The target is a bacterial glutaredoxin family protein.

Target sequence: MLMLTLTLFHTDGCHLCEQAWALVEQAGLAGRTRRCDILDDADWLEAYRVRIPVVRDEAGRELGWPFTLAELQAWLAARE

Starting nanobody, numbered sequentially along the chain: EVQLVESGGGLVQAGGSLRLSCVASGITLDDNNNAWYRQPPGNERDWVATIIGSLTLYADSVKGRFTVSRDNAKNTLYLQMNSLEPEDTATYYCWDQAHRIWGQGTLVTVSS

Co-folded model of the target and the binder:
Amino acid sequence: MLMLTLTLFHTDGCHLCEQAWALVEQAGLAGRTRRCDILDDADWLEAYRVRIPVVRDEAGRELGWPFTLAELQAWLAARE
Amino acid sequence: EVQLVESGGGLVQAGGSLRLSCVASGITLDDNNNAWYRQPPGNERDWVATIIGSLTLYADSVKGRFTVSRDNAKNTLYLQMNSLEPEDTATYYCWDQAHRIWGQGTLVTVSS
Repeated sequence: MLMLTLTLFHTDGCHLCEQAWALVEQAGLAGRTRRCDILDDADWLEAYRVRIPVVRDEAGRELGWPFTLAELQAWLAARE
Repeated sequence: EVQLVESGGGLVQAGGSLRLSCVASGITLDDNNNAWYRQPPGNERDWVATIIGSLTLYADSVKGRFTVSRDNAKNTLYLQMNSLEPEDTATYYCWDQAHRIWGQGTLVTVSS
């Protein structure tokens, strides 16, 4: 059984990150998506400080803002 | 046409100040993730500052000296640079994350 687990990289005060989370909710993915605050980890801050919000799957594929609901769904469907 | 245009660069003595502007056209900067980068002569482009809504983040090398801000009414991103040092000499670029576009750059030269 394939388990989809996503990570949303974000931080408090990021309005765009709130918009991305709303799309994750609309896609029905909230229960399978962890939110990771980039201020909690120096490596996350270095990687994402100009890129948040970013969605990453278990395989390390990333989808960066901006994206629409349709783009999120297409990105997910492109998994092999 | 979508573009970002930086201005305000020039020659300034060490210890001086400059304010850079980045005017957007064809898009609205409103609450988007925007950033300033700089490219020193002969070097790679380095991150300087990010603004996301009201949140600001700075590279350690500029904390306390540079302030990023945005005026939504003027569709303009600013970088206030104080206590300038010769090491701040670079071409400064603005970045808009939402549309993934760069400006053309504005040169800042800090003389001793």

All structures and binding outcomes described here come from computational prediction, and none has been measured.

The first step, Asn33Leu in CDR1, is predicted to be advantageous. Asparagine lies against target Leu16 and hydrogen-bonds to the backbone of target Ile52, whereas leucine rests on target Val50. Neighbouring residues take up the vacated contacts: binder Ile52 meets Leu16, and binder Gln97 bonds to the target's Ile52 backbone instead of its Trp65 backbone. Binder Leu55 also reaches target Cys14. A nonpolar side chain probably suits the valine surface, and this variant becomes the parent.

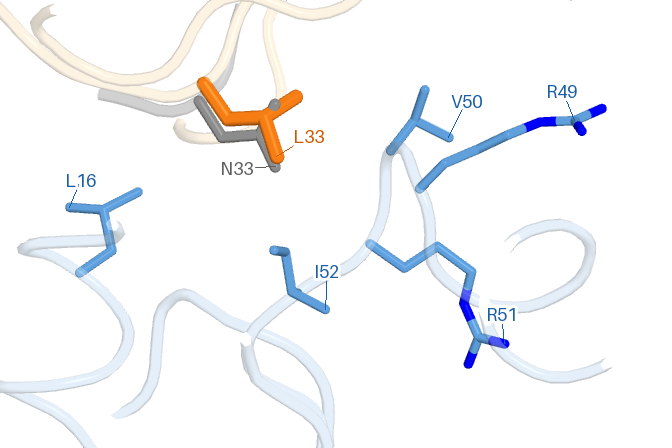
Asn33Leu, with the old side chain in gray, the new one in orange, and target residues including Leu16, Val50 and Ile52 in blue. The close-ups each come from a single predicted structure, whose polar contacts are dashed; a bond that most other predictions lack is treated as absent in the text.

Gln97Trp, in CDR3, is predicted to be tolerated, with essentially no change in affinity. Glutamine hydrogen-bonds to the backbone of target Arg51 and Ile52 and touches Trp65. Tryptophan keeps the Ile52 bond and lays its ring against target Arg51 and Gly64. Elsewhere, binder Leu33 and Trp95 gain contacts, while binder Ile52 and Leu55 part from target Leu16 and Cys14, respectively. Gains and losses appear to cancel, and the parent is retained.

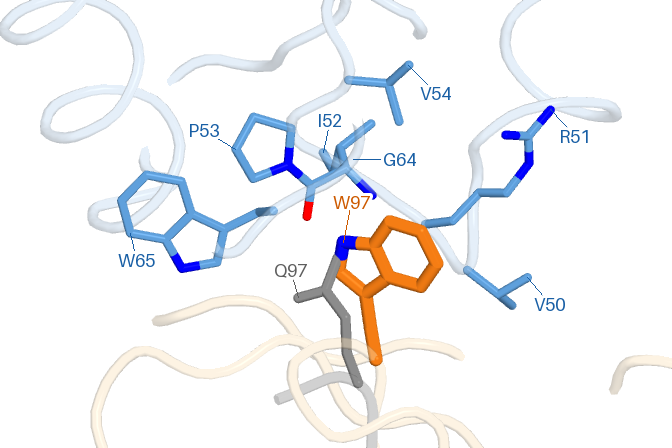
Gln97Trp beside target Arg51, Ile52, Gly64 and Trp65.

Further along CDR3, Arg100Asn is expected to reduce affinity. Arginine hydrogen-bonds to the backbone of target Trp65, but asparagine makes no lasting contact, presumably because it is too short. Binder Gln97 also loses its bond to target Ile52. New packing of binder Asp31 on target His15, and of binder Trp95 on target Val50, evidently does not compensate, so Arg100 stays.

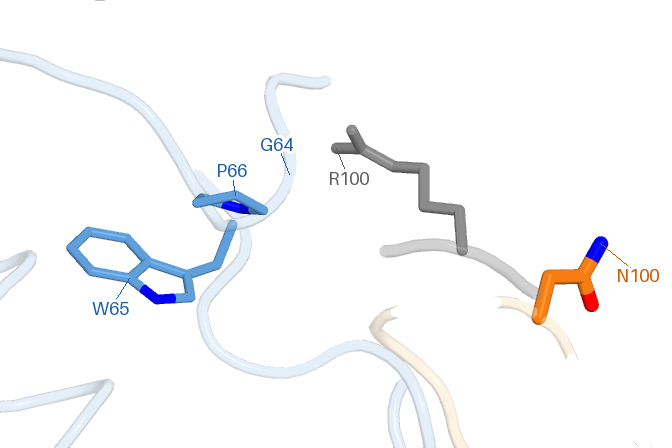
Arg100Asn near target Gly64, Trp65 and Pro66.

For Asp31Trp, in CDR1, the predicted effect is negative. The parent hydrogen-bonds to target His15 through the backbone of residue 31. Tryptophan preserves that bond and adds packing on the histidine, so the contacts do not explain the decline. Removing a negative charge or leaving a large ring partly exposed may carry a cost. The change is dropped.

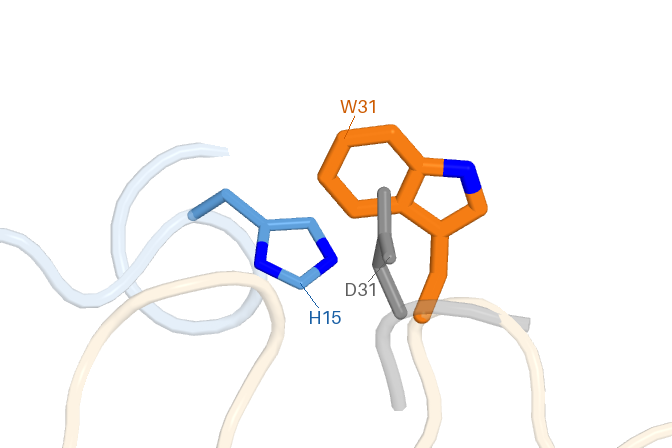
Asp31Trp next to target His15.

Thr50Lys, in CDR2, is predicted to be severely damaging. The threonine hydroxyl hydrogen-bonds to the backbone of target Arg49. With lysine, the model finds no reliable binding arrangement, so no new contacts can be assigned. A long, charged side chain is probably a poor substitute for a short polar one so close to the target's main chain.

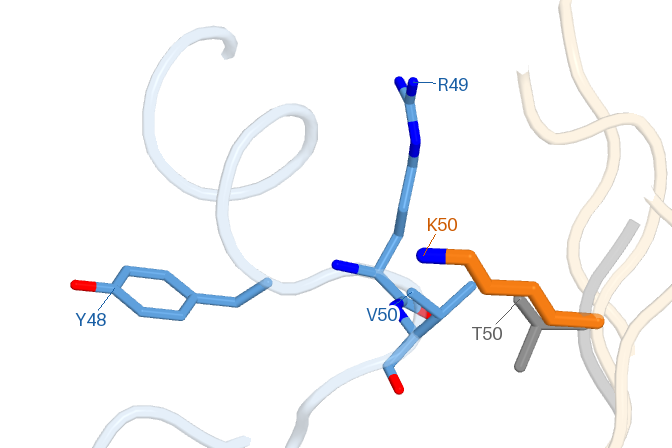
Thr50Lys by target Tyr48, Arg49 and Val50, with the variant superimposed on the parent's pose.

Changing the binder's own Ile52 in CDR2, Ile52Met, is expected to reduce affinity. Both side chains sit against target Cys14, Leu16 and Ile52, and the variant adds contact between binder Leu55 and target Thr11. The contacts thus offer no clear cause. One possibility is that branched isoleucine fills this hydrophobic patch with less loss of freedom than flexible methionine. Isoleucine is kept.

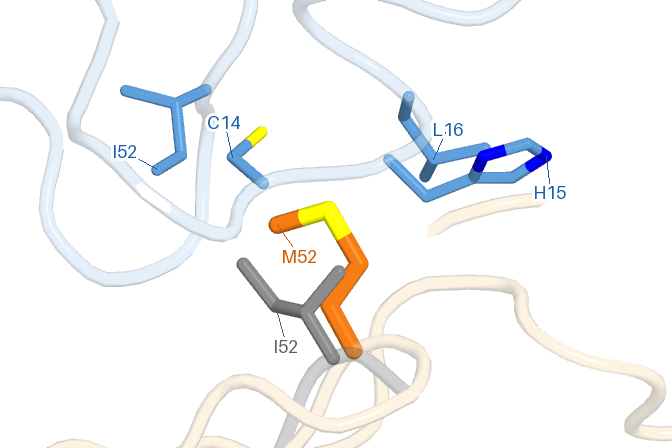
Binder Ile52Met against target Cys14, Leu16 and Ile52.

The predicted effect of Thr50Val is strongly negative. Valine has nearly the shape of threonine, but a methyl group replaces the hydroxyl that bonds to the backbone of target Arg49, and the complex can no longer be modelled with confidence. Because this change barely alters size, it suggests that the hydrogen bond itself matters. Lysine's failure is consistent with a need for a donor at just this reach.

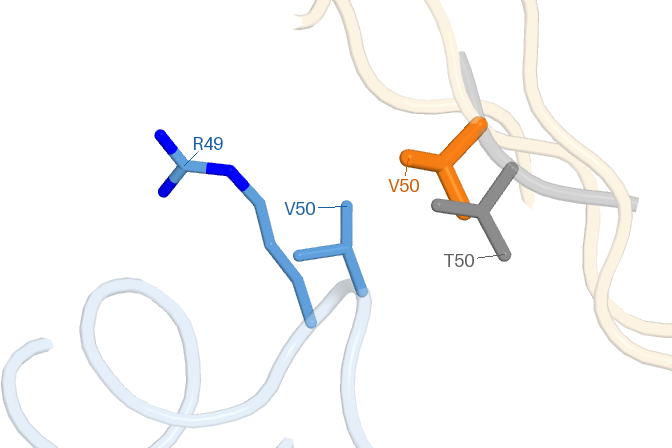
Thr50Val beside target Arg49 and Val50.

Gln97Arg is expected to enhance affinity greatly. Like glutamine, arginine hydrogen-bonds to the backbone of target Arg51 and Ile52, although it gives up the packing on Trp65. Binder Leu55 now touches target Thr11 and binder Trp95 meets target Val50, while binder Ile52 leaves target Cys14 and binder Arg100 releases its bond to Trp65. The likely benefit lies in bond quality, since a charged guanidinium group is a strong donor to backbone carbonyls. The new parent carries Leu33 and Arg97.

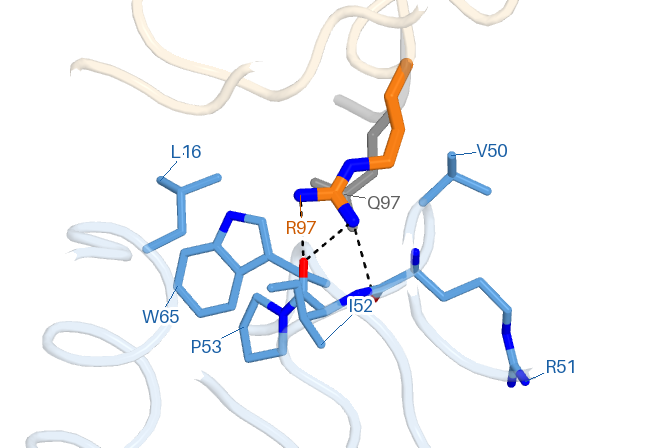
Gln97Arg among target Val50, Arg51, Ile52 and Trp65.

In CDR2, Gly53Phe is predicted to be highly damaging. Glycine only grazes target His15, and the phenylalanine variant yields no dependable pose. A residue with little contact is not necessarily free to change: glycine may allow a tight approach, or a loop conformation that other residues adopt poorly. The parent stands.

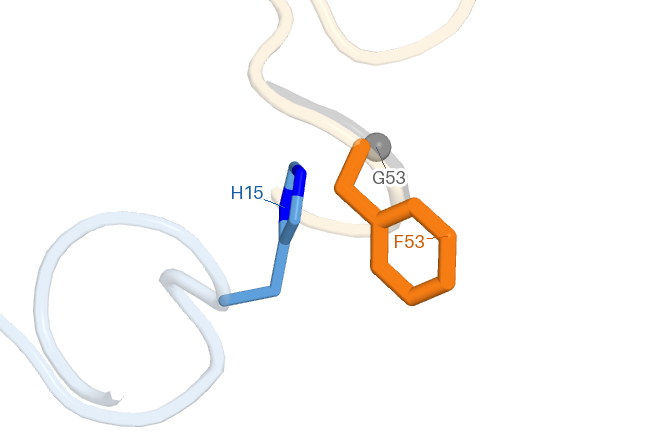
Gly53Phe near target His15, with the variant overlaid on the parent's pose.

Leu33Phe is expected to reduce affinity sharply. Leucine's contact with target Val50 gives way to a complex whose arrangement is uncertain. Both side chains are hydrophobic, which points to shape as the difficulty: the larger, rigid ring may not fit where leucine does.

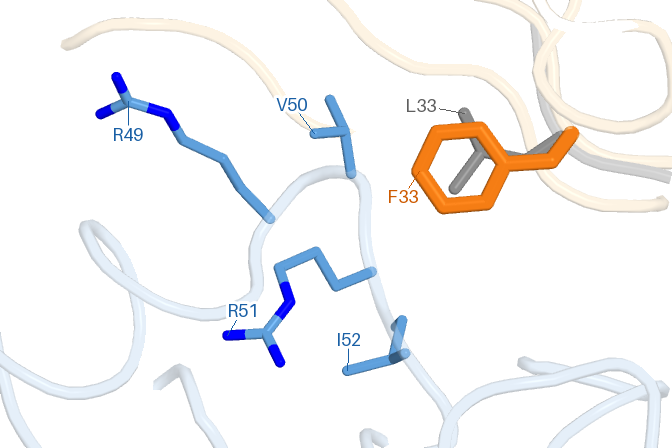
Leu33Phe near target Val50, Arg51 and Ile52, with the variant placed on the parent's pose.

With Gly53Thr, the predicted effect is strongly negative. In place of glycine's slight contact with target His15, threonine hydrogen-bonds to the backbone of target Gly13, but the backbone bond from binder Asp31 to His15 disappears. Taken with the phenylalanine result, this suggests that even a modest side chain disturbs how the loops seat. Gly53 remains.

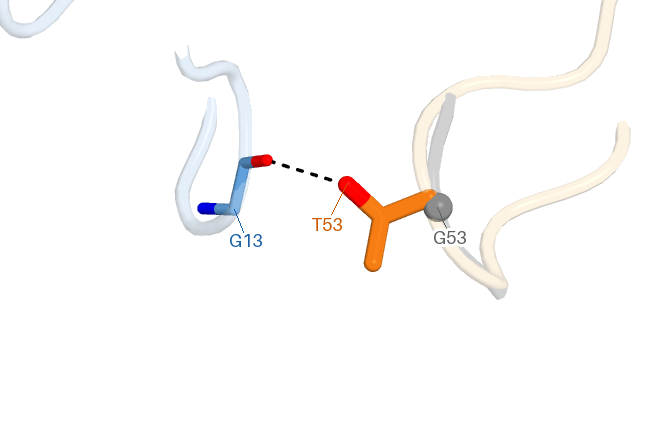
Gly53Thr beside target Gly13, with the parent superimposed on the variant's pose.

Leu33Trp is predicted to be very damaging. The indole is bulkier still than a phenyl ring, and no trustworthy pose replaces the one in which leucine meets target Val50. The two aromatic changes together support the inference that this site has room for a medium aliphatic side chain and little more.

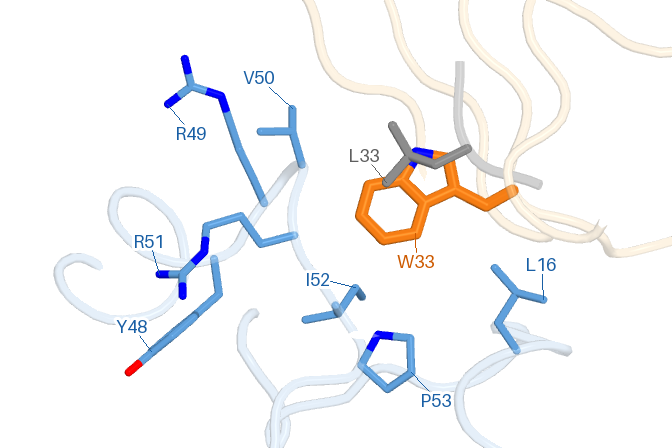
Leu33Trp with target Leu16, Arg49, Val50 and Ile52 around it.

Asp31Ser is expected to reduce affinity substantially. Serine touches target His15, but the backbone hydrogen bond to that residue is lost. Framework Tyr37 of the binder also leaves target Val50, although binder Ile52 regains target Cys14. Since both a small and a large neutral replacement fare poorly, aspartate may contribute through its charge or by shaping CDR1. It is retained.

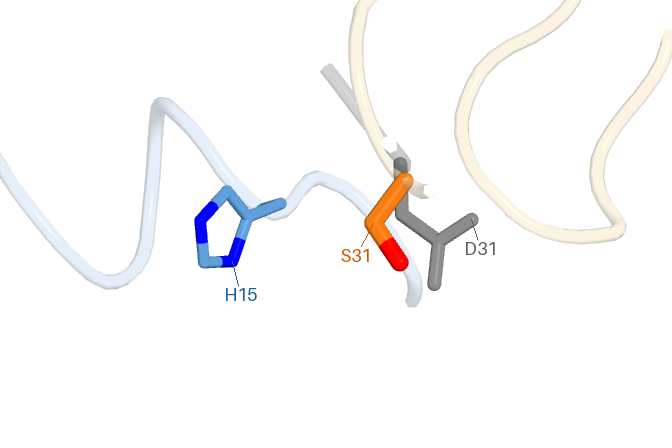
Asp31Ser at target His15, with the parent overlaid on the variant's pose.

Leu55Ala, in CDR2, is predicted to be advantageous. Leucine covers target Thr11, Gly13 and Cys14. Alanine gives up Thr11 but keeps the others, and main-chain hydrogen bonds now join both Ala55 and binder Ser54 to target Gly13. The backbone of binder Gly53 also bonds to target His15. Binder Ile52 exchanges target Ile52 for Cys14, and binder Tyr37 loses target Val50. The smaller side chain apparently lets the two backbones draw together. Ala55 joins Leu33 and Arg97 in the parent.

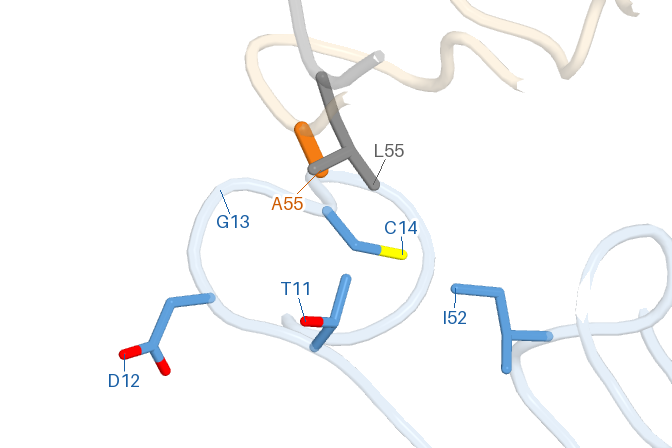
Leu55Ala against target Thr11, Gly13 and Cys14.

For Arg97His, the predicted effect is markedly negative. In the current parent, arginine hydrogen-bonds to the backbone of target Val50, Arg51 and Ile52. Histidine keeps only the Val50 bond and leans on Arg51. Binder Ile52 recovers its contact with target Ile52, but binder Asp31 and Gly53 lose their bonds to target His15, and binder Ala55 loses its bond to Gly13. A shorter, mostly neutral ring probably cannot span this stretch of backbone, and the binder seems to shift as a result. Arg97 stays.

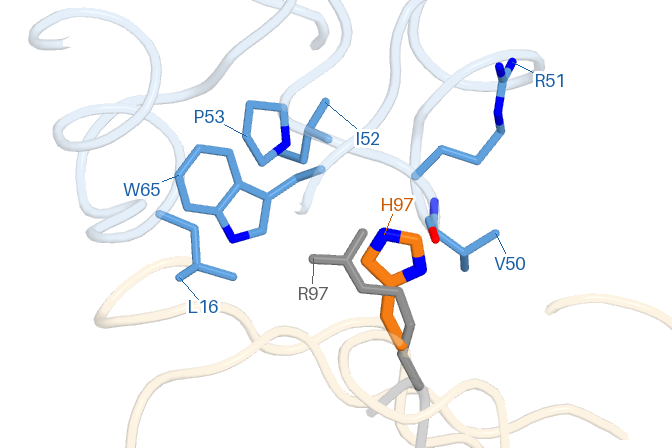
Arg97His alongside target Val50, Arg51 and Ile52.

Leu57Thr, in CDR2, is predicted to be severely damaging. Leucine nestles against target Leu39, Leu45 and Arg49, whereas the threonine variant has no well-defined binding mode. Threonine is shorter and more polar, and would probably leave this largely hydrophobic patch poorly covered. The change is set aside.

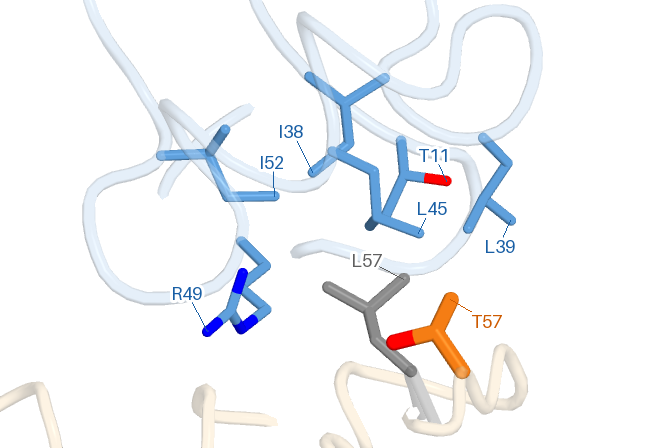
Leu57Thr facing target Leu39, Leu45 and Arg49.

Leu33Phe, now made in the parent that carries Ala55, is again expected to reduce affinity sharply. Leucine still rests on target Val50, and phenylalanine again leaves the pose unresolved. The altered CDR2 contacts do not seem to have made room for a ring here.

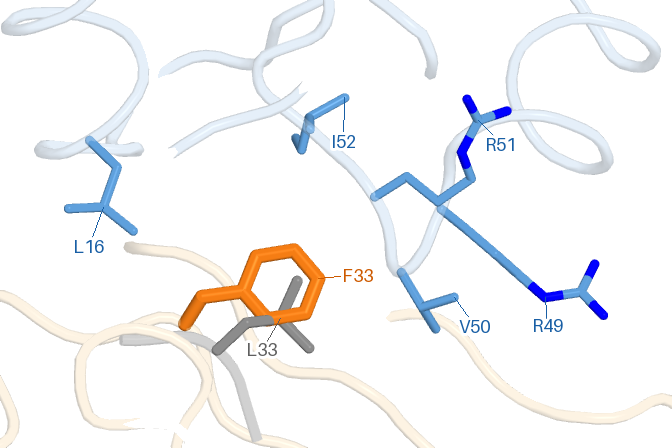
Leu33Phe in the Ala55 parent, near target Val50, Arg51 and Ile52.

The best design combines Asn33Leu, Leu55Ala and Gln97Arg. Its interface is modelled with confidence, and its predicted binding is far better than that of the starting nanobody.

Final sequence: EVQLVESGGGLVQAGGSLRLSCVASGITLDDNLNAWYRQPPGNERDWVATIIGSATLYADSVKGRFTVSRDNAKNTLYLQMNSLEPEDTATYYCWDRAHRIWGQGTLVTVSS

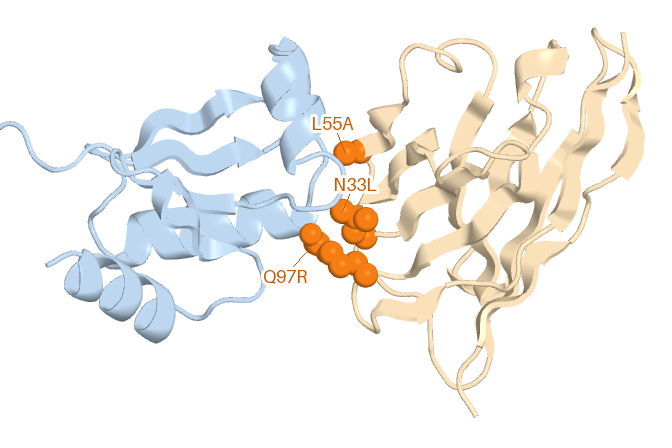
The final complex, with the target in pale blue, the binder in pale orange and the side chains that differ from the start as orange spheres.

The predictions favor a binder that hydrogen-bonds to the target's exposed backbone in two regions. Along target Arg49 to Ile52, this calls for a short hydroxyl-bearing residue at binder position 50 and a long, charged donor at 97, supplied by threonine and arginine. At target Gly13 to His15, it calls for a close approach by CDR2, with glycine at 53, the bonding Ser54 and a small residue at 55. Aspartate is preferred at 31, beside target His15.

Around these bonds, the predictions favor aliphatic side chains of matching size: Leu33 on target Val50, binder Ile52 on target Cys14 and Leu16, and Leu57 on target Leu39, Leu45 and Arg49. Binder Trp47 and Trp95 add packing on target Arg49 and Val50, respectively, though neither is varied here. Arginine is preferred to asparagine at 100, but that comparison precedes Arg97, and Arg100 has no steady contact in the final model. The changes to avoid are aromatic rings at 33, added bulk at 53, loss of the hydroxyl at 50 or the aspartate at 31, methionine at 52, histidine at 97, and a short polar residue at 57.